# Minibinder variants against a ricin B lectin domain

The target is a ricin B lectin domain-containing protein from Streptomycetaceae.

Target sequence: MFKKHAAKALATAAAVPALLIGFTGAAHADGTITWKNGTNDQCCFLGSQPGGGAVGASTVGWEWHDVQNSDGTWNEVDRFGRCLTGYGSQAYTENCNSGRDGTNSYERWREIYTGSGFKLQNVQSGGFLDWTGAYSLGSVYVNGTDYNNQNQRWY

Starting binder sequence: MKLPDLGKPIIEKKVKDRRGNEIEVSIYEKDDIVYAIFADGEPAVFIMKKDSPEFKQLKKSLEEA

Folding the sequences together gives this model.
């Protein structure tokens, strides 16, 4: 049975030394997930383009690979092998470029459990993945303001 | 989402994801609205204005896929 981020958050929250060390040290763990925006129970899921570019809201589940870095941040790799990236207010996918030194903060995200879904915070800007509610590509973006709302919650 | 009758697509392309699954991309234009459909089973639908930067970017993205 597929377990979303609650299982990963639960594993990190358990703080059992040997077991959690293995899980937290698995920055290379390959996790297949979807990201459903909190504004609607039926829809919509973070989605992306085959050749990279603006992201948007998919009407059906959209596969992402949730890859954890050694510092606990995440890369979100789409089904085409590209990384979710934040630059200013823009969110898009690009060829993964973790930096030749492994330091590309534009492609790194903090997954912050809120008690109900996650906020996805871009490491470079500190802004949060947010959805306007529109069905267009470009409707998912990075909002520099931390709102306590469903638009910034992902499940 | 319930799709209207869109007629023939203005762009059709097959792309592969990193696992080798084939995705059929069909793009329809009706009036000033574009419907981009990505199907490898159930369709995912993206809607945008015909003259939007988002549609220009999508077309470029498909050329690079």
């Amino acid at each position: 049975m597929f377990k979303k981020h609650a299982a990963k958050a639960l594993a990190t929250a358990a703080a059992v030394p040997a077991l959690l060390i293995g899980f937290t040290g698995a920055a290379h763990a390959d996790g297949t997930i979807t990201w459903k925006n909190g504004t609607n129970d039926q829809c919509c899921f973070l989605g992306s383009q085959p050749g990279g570019g603006a992201v948007g809201a998919s009407t059906v589940g959209w596969e992402w690979h949730d890859v954890q870095n050694s510092d606990g941040t995440w890369n979100e790799v789409d089904r085409f092998g590209r990384c979710l990236t934040g630059y200013g207010s823009q969110a898009y996918t690009e060829n993964c470029n973790s930096g030749r030194d492994g330091t590309n903060s534009y492609e790194r995200w903090r997954e912050i459990y809120t008690g109900s879904g996650f906020k996805l915070q871009n490491v470079q800007s500190g802004g949060f993945l947010d959805w306007t509610g529109a069905y267009s590509l470009g409707s998912v973006y990075v909002n520099g303001t931390d709102y306590n709302n469903q638009n910034q919650r992902w499940y | 989402m319930k799709l209207p009758d869109l007629g023939k697509p203005i762009i059709e392309k097959k792309v592969k994801d990193r696992r080798g699954n084939e995705i059929e991309v069909s793009i329809y234009e009706k009036d000033d609205i574009v419907y981009a459909i990505f199907a490898d089973g159930e369709p995912a639908v993206f809607i945008m204005k015909k003259d939007s930067p988002e549609f220009k970017q999508l077309k470029k993205s498909l050329e690079e896929a």

All structures, and all gains, losses and ties described here, are computational estimates rather than measurements.

## The binder's helix and fourth strand

The first variant, p.Ser61Thr, alters a helix residue with no assignable contacts, since the starting design has no reliable placement on the target. It ranks about the same. The added methyl group leaves the placement unresolved, and the starting design remains the incumbent.

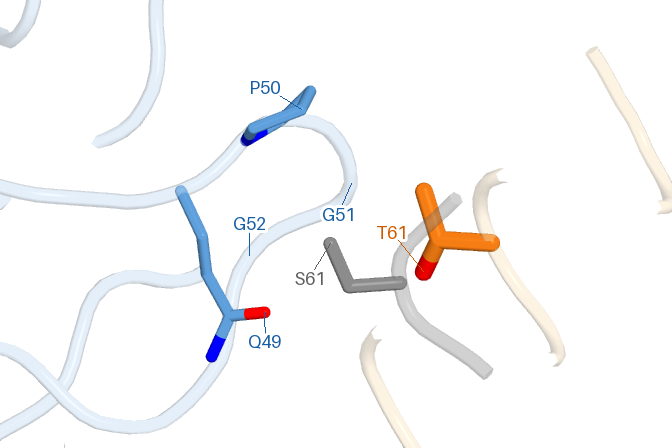
Binder mutation p.Ser61Thr near target Gln49 to Gly52, with the old side chain gray, the new one orange and target residues blue. Throughout, dashed lines are the polar contacts of just the one model drawn; the description keeps to bonds found in a majority of the models.

In the fourth strand, p.Pro43Val replaces a proline whose partners are likewise unknown. The ranking is essentially unchanged. Valine generally suits strands, but the binding mode stays uncertain.

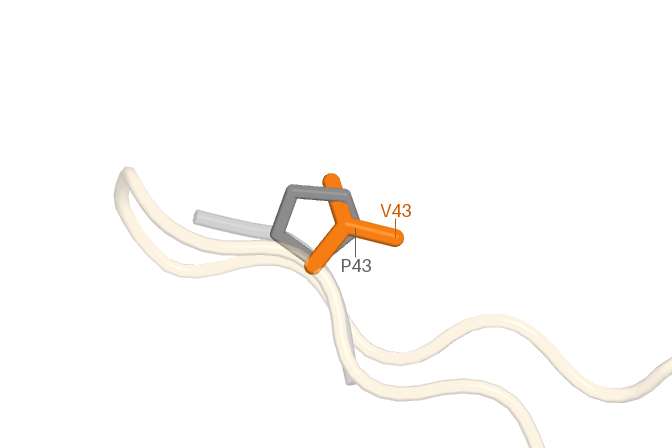
The site of p.Pro43Val, with no target residue near enough to draw.

With p.Ser61Glu, the same unplaced helix serine becomes longer and acidic. This variant ranks worse. Neither model is reliable enough for contacts to explain the difference.

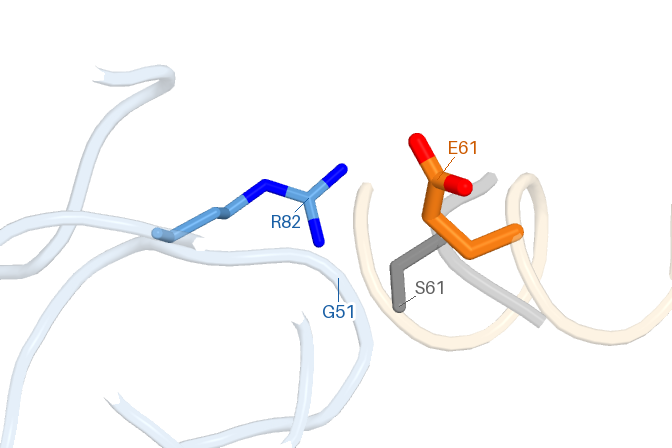
p.Ser61Glu near target Gly51 and Arg82, with the old binder superposed on the new pose.

## The loop at binder position 18 and the Trp62 patch

The mutation p.Arg18Leu removes a positive charge from a binder loop that has no established contacts. It ranks better and becomes the incumbent. The complex now has a credible pose, in which Leu18 rests against target Arg79, Phe80 and Gly81 and forms a backbone-to-backbone hydrogen bond with Arg79. Leucine probably suits the aromatic surface of Phe80, and it avoids placing another cation beside Arg79.

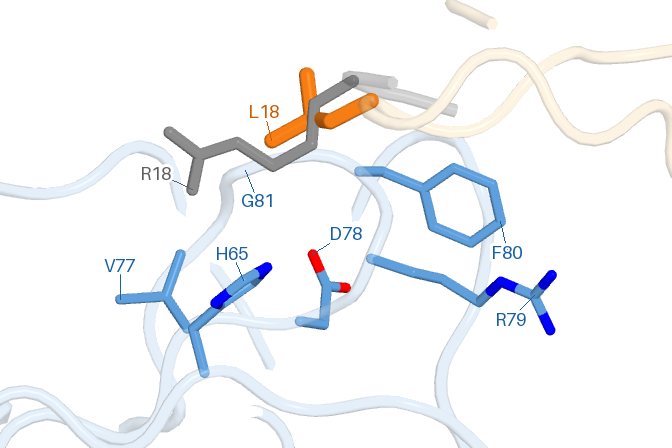
p.Arg18Leu beside target Arg79, Phe80 and Gly81.

Binder Phe38, in the third strand, lies against target Pro50 and Trp62, and p.Phe38Tyr adds a hydroxyl to its ring. The result ranks worse, and the pose becomes uncertain. This nonpolar patch may lack room or a partner for the hydroxyl.

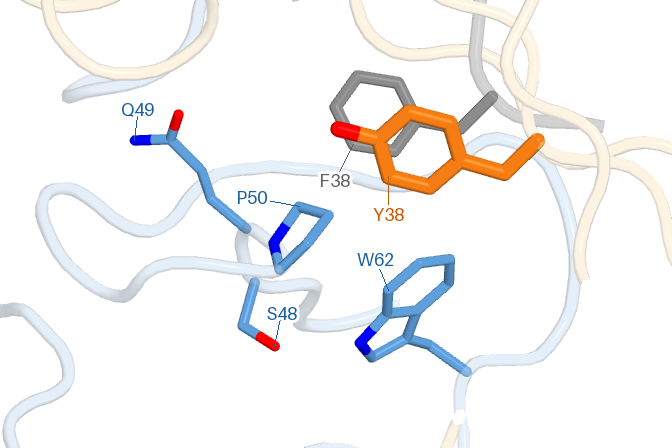
p.Phe38Tyr near target Pro50 and Trp62.

Next, p.Leu18Glu puts an acid in place of the leucine that meets target Arg79, Phe80 and Gly81. It ranks worse, with no dependable placement. Although glutamate could in principle pair with Arg79, the site appears to prefer a nonpolar side chain to either charge tested.

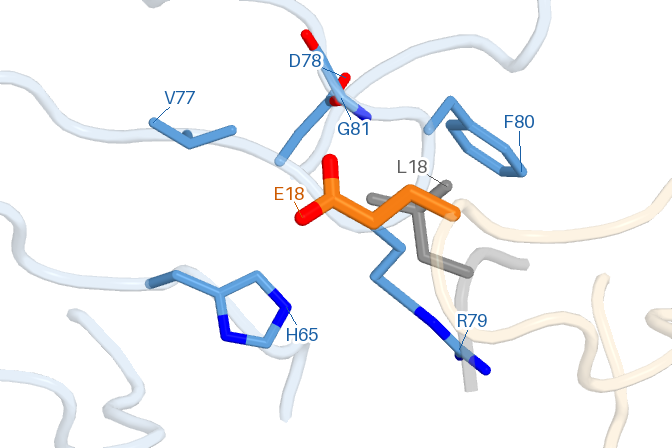
p.Leu18Glu beside target Asp78, Arg79, Phe80 and Gly81.

The variant p.Leu18Gly removes the side chain from that same contact. It ranks far worse and has no settled pose. Glycine can still make backbone hydrogen bonds, so the likely costs are lost nonpolar surface and a more flexible loop.

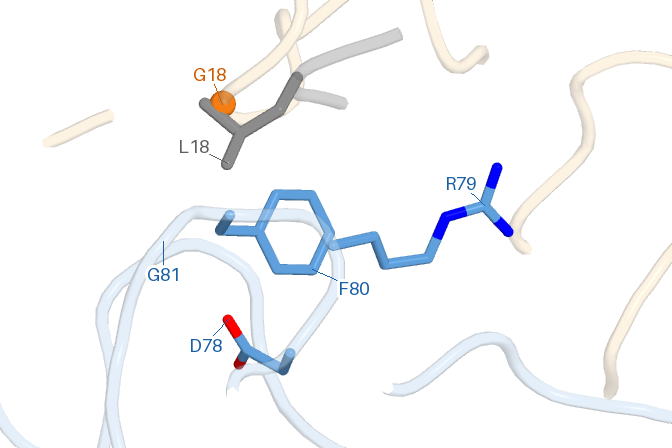
p.Leu18Gly next to target Asp78 to Gly81.

In p.Leu18Glu + p.Phe38Arg + p.Ala65Gly, the binder residues replaced are the leucine at target Arg79 to Gly81, the phenylalanine at Pro50 and Trp62, and the terminal alanine at Pro50. The combination ranks far worse and cannot be placed reliably. Glu18 is already unfavorable alone, and a charge at the Trp62 patch plausibly adds to the damage, though the other two mutations are not separated.

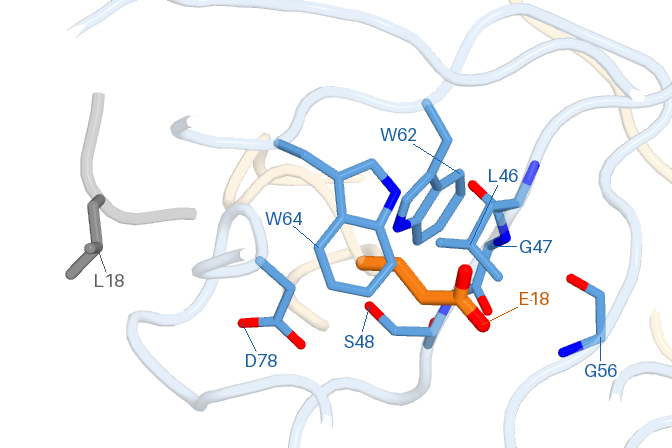
p.Leu18Glu, with the variant superposed on the earlier pose and target residues including Ser48, Trp62 and Asp78 drawn.

## The helix and strand contacts from Gln49 to Glu63

On the binder helix, Gln57 touches target Gly53 and Ala54 and hydrogen-bonds to the Ala54 backbone. Its replacement, p.Gln57Met, ranks worse. The pose is no longer well defined, perhaps because methionine has similar reach but lacks the amide that suits exposed backbone.

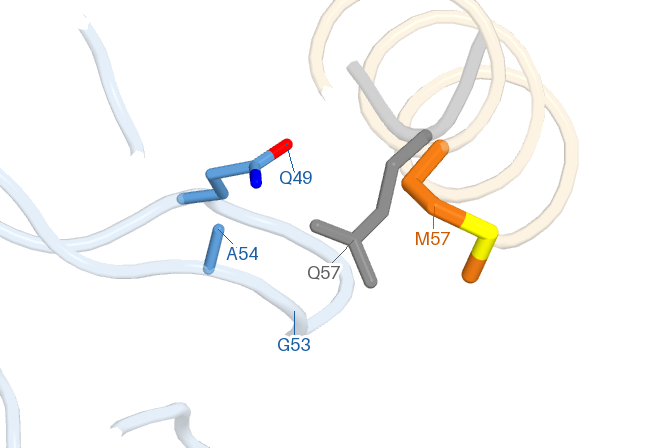
p.Gln57Met near target Gln49, Gly53 and Ala54.

The mutation p.Phe46Ile changes a fourth-strand residue that covers target Gly56, Ala57, Ser58 and Leu137. This variant ranks worse, and confidence in the pose is lost. Isoleucine is also hydrophobic, which suggests that the broad, flat ring matters over these mostly small residues.

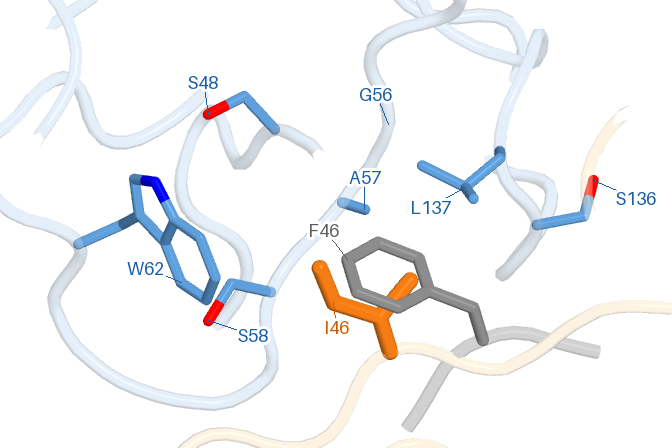
p.Phe46Ile facing target Gly56, Ala57, Ser58 and Leu137.

The variant p.Ala44Gly + p.Gln57Asn + p.Ser61Asp alters the binder alanine against target Trp62, the glutamine at Gly53 and Ala54, and the serine that touches Gln49 and hydrogen-bonds to the Gly51 backbone. It ranks far worse, without a trustworthy pose. A lost methyl group, a shorter amide and a new charge could each contribute.

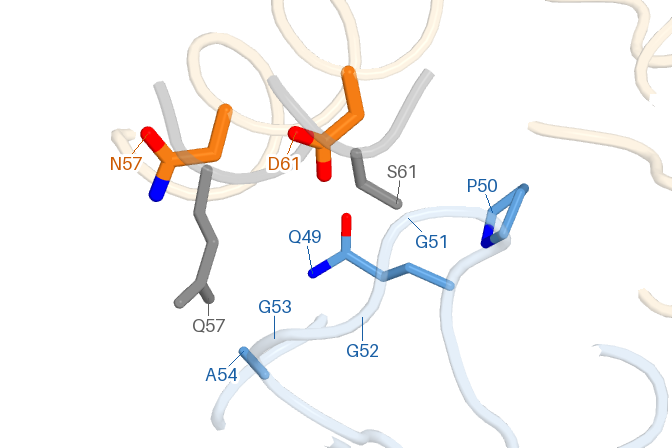
p.Ser61Asp and p.Gln57Asn along target Gln49 to Ala54.

Binder Arg19 forms a salt bridge with target Glu63. In p.Arg19Lys + p.Ala44Gly + p.Ser61Ala, it changes together with the residues facing target Trp62 and Gly51. The set ranks worse, and its placement is unclear. Lysine keeps the charge, so the trimmed side chains at 44 and 61 are plausible causes, but neither is isolated.

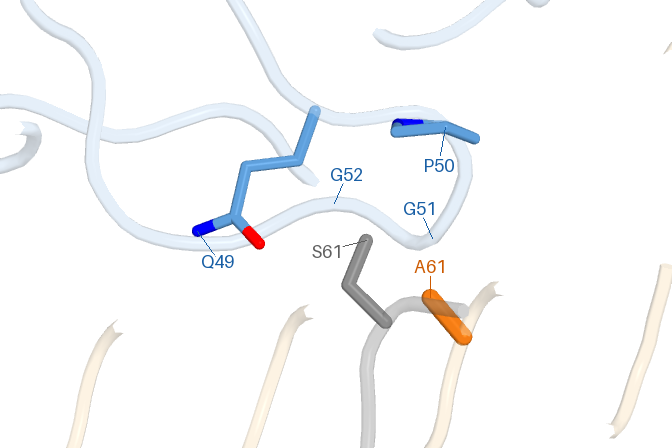
p.Ser61Ala beside target Gln49 to Gly52.

The combination p.Met1Leu + p.Asn21Arg + p.Ala44Ser replaces a methionine against target Tyr135, an asparagine that only grazes Glu63 and Arg79, and the alanine at Trp62. It ranks better, and all three mutations are carried forward. Binder Leu1 keeps the Tyr135 contact, while Ser44 stays against Trp62 and adds a hydrogen bond to target Ser58. Binder Arg21 forms a salt bridge with Glu63, though it sits near the like-charged Arg79, and binder Asp17 is no longer close to the acidic Glu63. Improved polar pairing may explain the gain, but no single mutation can be credited.

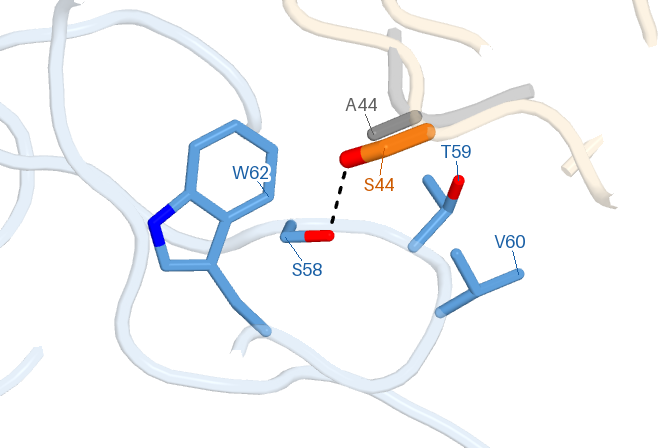
p.Ala44Ser near target Ser58, Thr59, Val60 and Trp62.

## The Leu137 side and the Val60 edge

The helix mutation p.Glu54Arg reverses the charge of a binder residue touching target Leu137. It ranks far worse and leaves the pose undetermined. The leucine contact does not explain such a large effect, which might instead involve charge interactions within the binder.

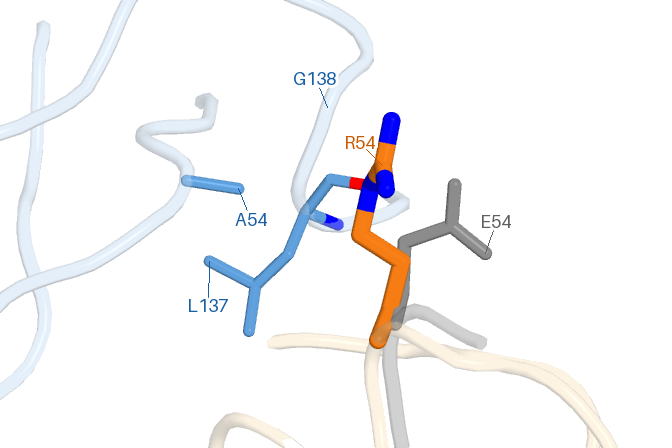
p.Glu54Arg near target Ala54, Leu137 and Gly138.

Another charge reversal, p.Glu42Lys, affects a binder loop residue in marginal contact with target Val60. It ranks level with the incumbent and is not retained. Lysine makes the same faint contact, consistent with an exposed position where charge matters little.

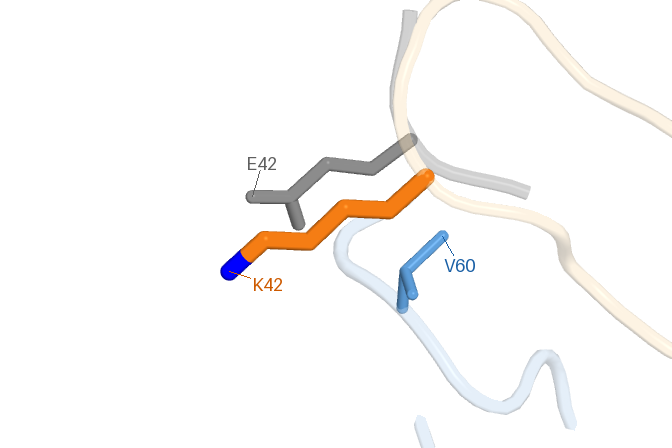
p.Glu42Lys beside target Val60.

In p.Lys16Ala + p.Glu54Asp + p.Gln57Ala, binder Lys16 starts out skimming target Phe80, and Glu54 meets Leu137. Binder Gln57 touches target Gly53 and hydrogen-bonds to Gln49 and the Ala54 backbone. The variant ranks far worse, with no clear binding mode. Losing the amide at 57 fits the methionine result, although the shorter side chains at 54 and 16 may share responsibility.

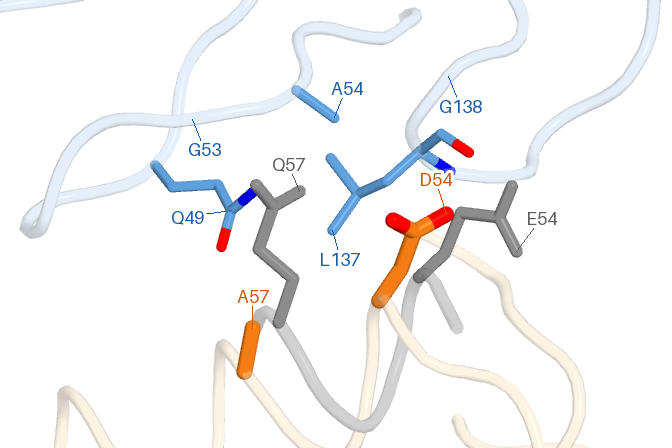
p.Glu54Asp and p.Gln57Ala near target Gln49, Gly53, Ala54 and Leu137.

With p.Phe46Tyr, a hydroxyl is added to the binder ring covering target Gly56, Ala57, Ser58 and Leu137. This variant ranks far better and becomes the incumbent. Tyrosine has the same partners and shows no new hydrogen bond, so its own contacts do not account for the gain. Elsewhere, binder Val15, Phe38 and Glu42 gain contact with target Phe80, Gln49 and Val60, respectively. Hydrogen bonds from binder Ser44 to target Ser58 and from binder Val45 to target Thr59 disappear, as does the contact of binder Gln57 with target Gly53. The binder may be settling into a slightly different fit.

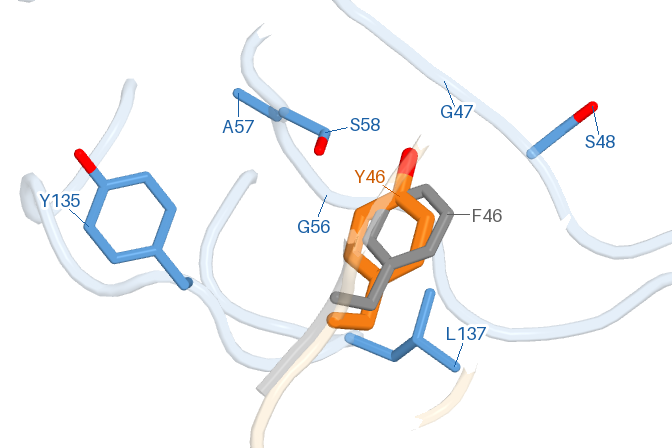
p.Phe46Tyr facing target Gly56, Ala57, Ser58 and Leu137.

## The Glu63 site and flanking contacts

The variant p.Leu1Ala + p.Arg19Phe + p.Leu58Phe changes the binder leucines touching target Tyr135 and Gln49, along with the arginine that hydrogen-bonds to Thr32 and pairs with Glu63. It ranks far worse. Binder Ala1 has no steady partner, Phe19 trades its polar interactions for contact with target His65, and Phe58 reaches both Gln49 and Leu137. Binder Tyr46 gains a hydrogen bond to the target Ser48 backbone, and Ser61 gains interactions with Gln49 and Gly51. However, binder Val15 and Asp17 leave target Phe80, and Asp17 loses its salt bridge with Arg79. The losses around Phe80 and Tyr135 probably outweigh these additions.

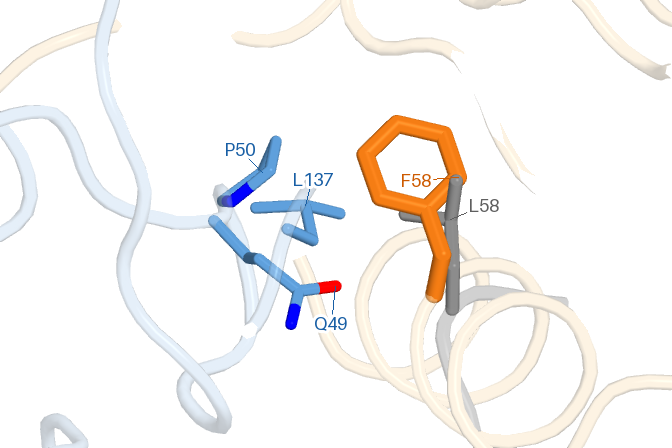
p.Leu58Phe near target Gln49, Pro50 and Leu137.

In p.Leu18Met + p.Arg19Gln + p.Arg21Leu, the leucine at target Arg79 to Gly81 changes along with both binder arginines paired with Glu63. The variant ranks about the same, so the incumbent stands. Binder Met18 preserves the backbone bond to Arg79 and lies against Arg79, Phe80 and Gly81. Binder Gln19 only brushes Glu63 and His65, and Leu21 only brushes Arg79. The salt bridges and the Thr32 hydrogen bond therefore seem dispensable here, though reduced repulsion from Arg79 or the methionine contact could offset their loss.

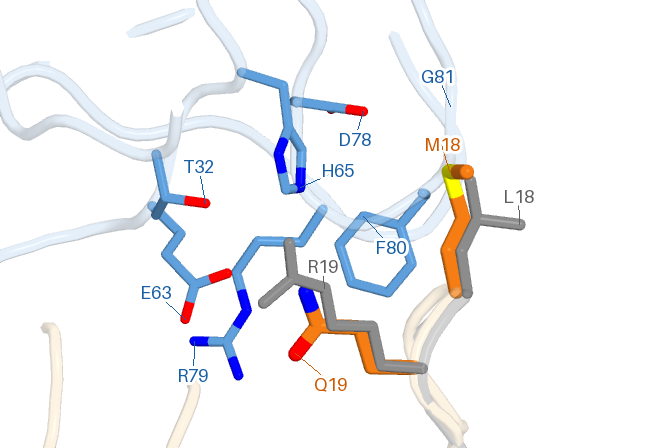
p.Leu18Met and p.Arg19Gln near target Thr32, Glu63, His65 and Arg79 to Gly81.

## The interface as a whole

The best design carries p.Met1Leu + p.Arg18Leu + p.Asn21Arg + p.Ala44Ser + p.Phe46Tyr. It ranks far better than the start and has a confidently predicted interface.

Final binder sequence: LKLPDLGKPIIEKKVKDLRGREIEVSIYEKDDIVYAIFADGEPSVYIMKKDSPEFKQLKKSLEEA

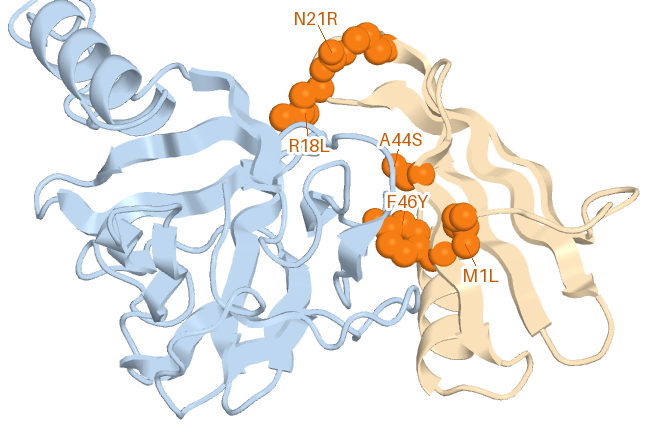
The final complex, with the target pale blue, the binder pale orange and side chains that differ from the start as orange spheres.

The predictions favor a binder that covers several separate patches. At target Phe80, they favor a sizable nonpolar side chain at binder position 18, either leucine or possibly methionine. Binder Val15 and Ile23 flank that contact, while Asp17 and Asp40 pair with target Arg79. Over target Gly56 to Ser58 and Leu137, binder position 46 does best with an aromatic ring, especially tyrosine. At target Pro50 and Trp62, position 38 instead favors phenylalanine over tyrosine.

Along the binder helix, the models favor keeping Glu54 beside target Leu137, and Gln57 and Ser61 for hydrogen bonds to the loop around target Gln49. Backbone bonds from binder Val45 to target Ser58 and from Ile47 to Tyr135 secure the fourth strand in the model. Binder position 42 tolerates either charge, and the salt bridges to target Glu63 appear replaceable.

The predictions disfavor charge or glycine at binder position 18, isoleucine at 46, arginine at 54 and loss of the glutamine at 57. With less certainty, since these changes appear only in combinations, they also argue against glycine at 44 and alanine at 1.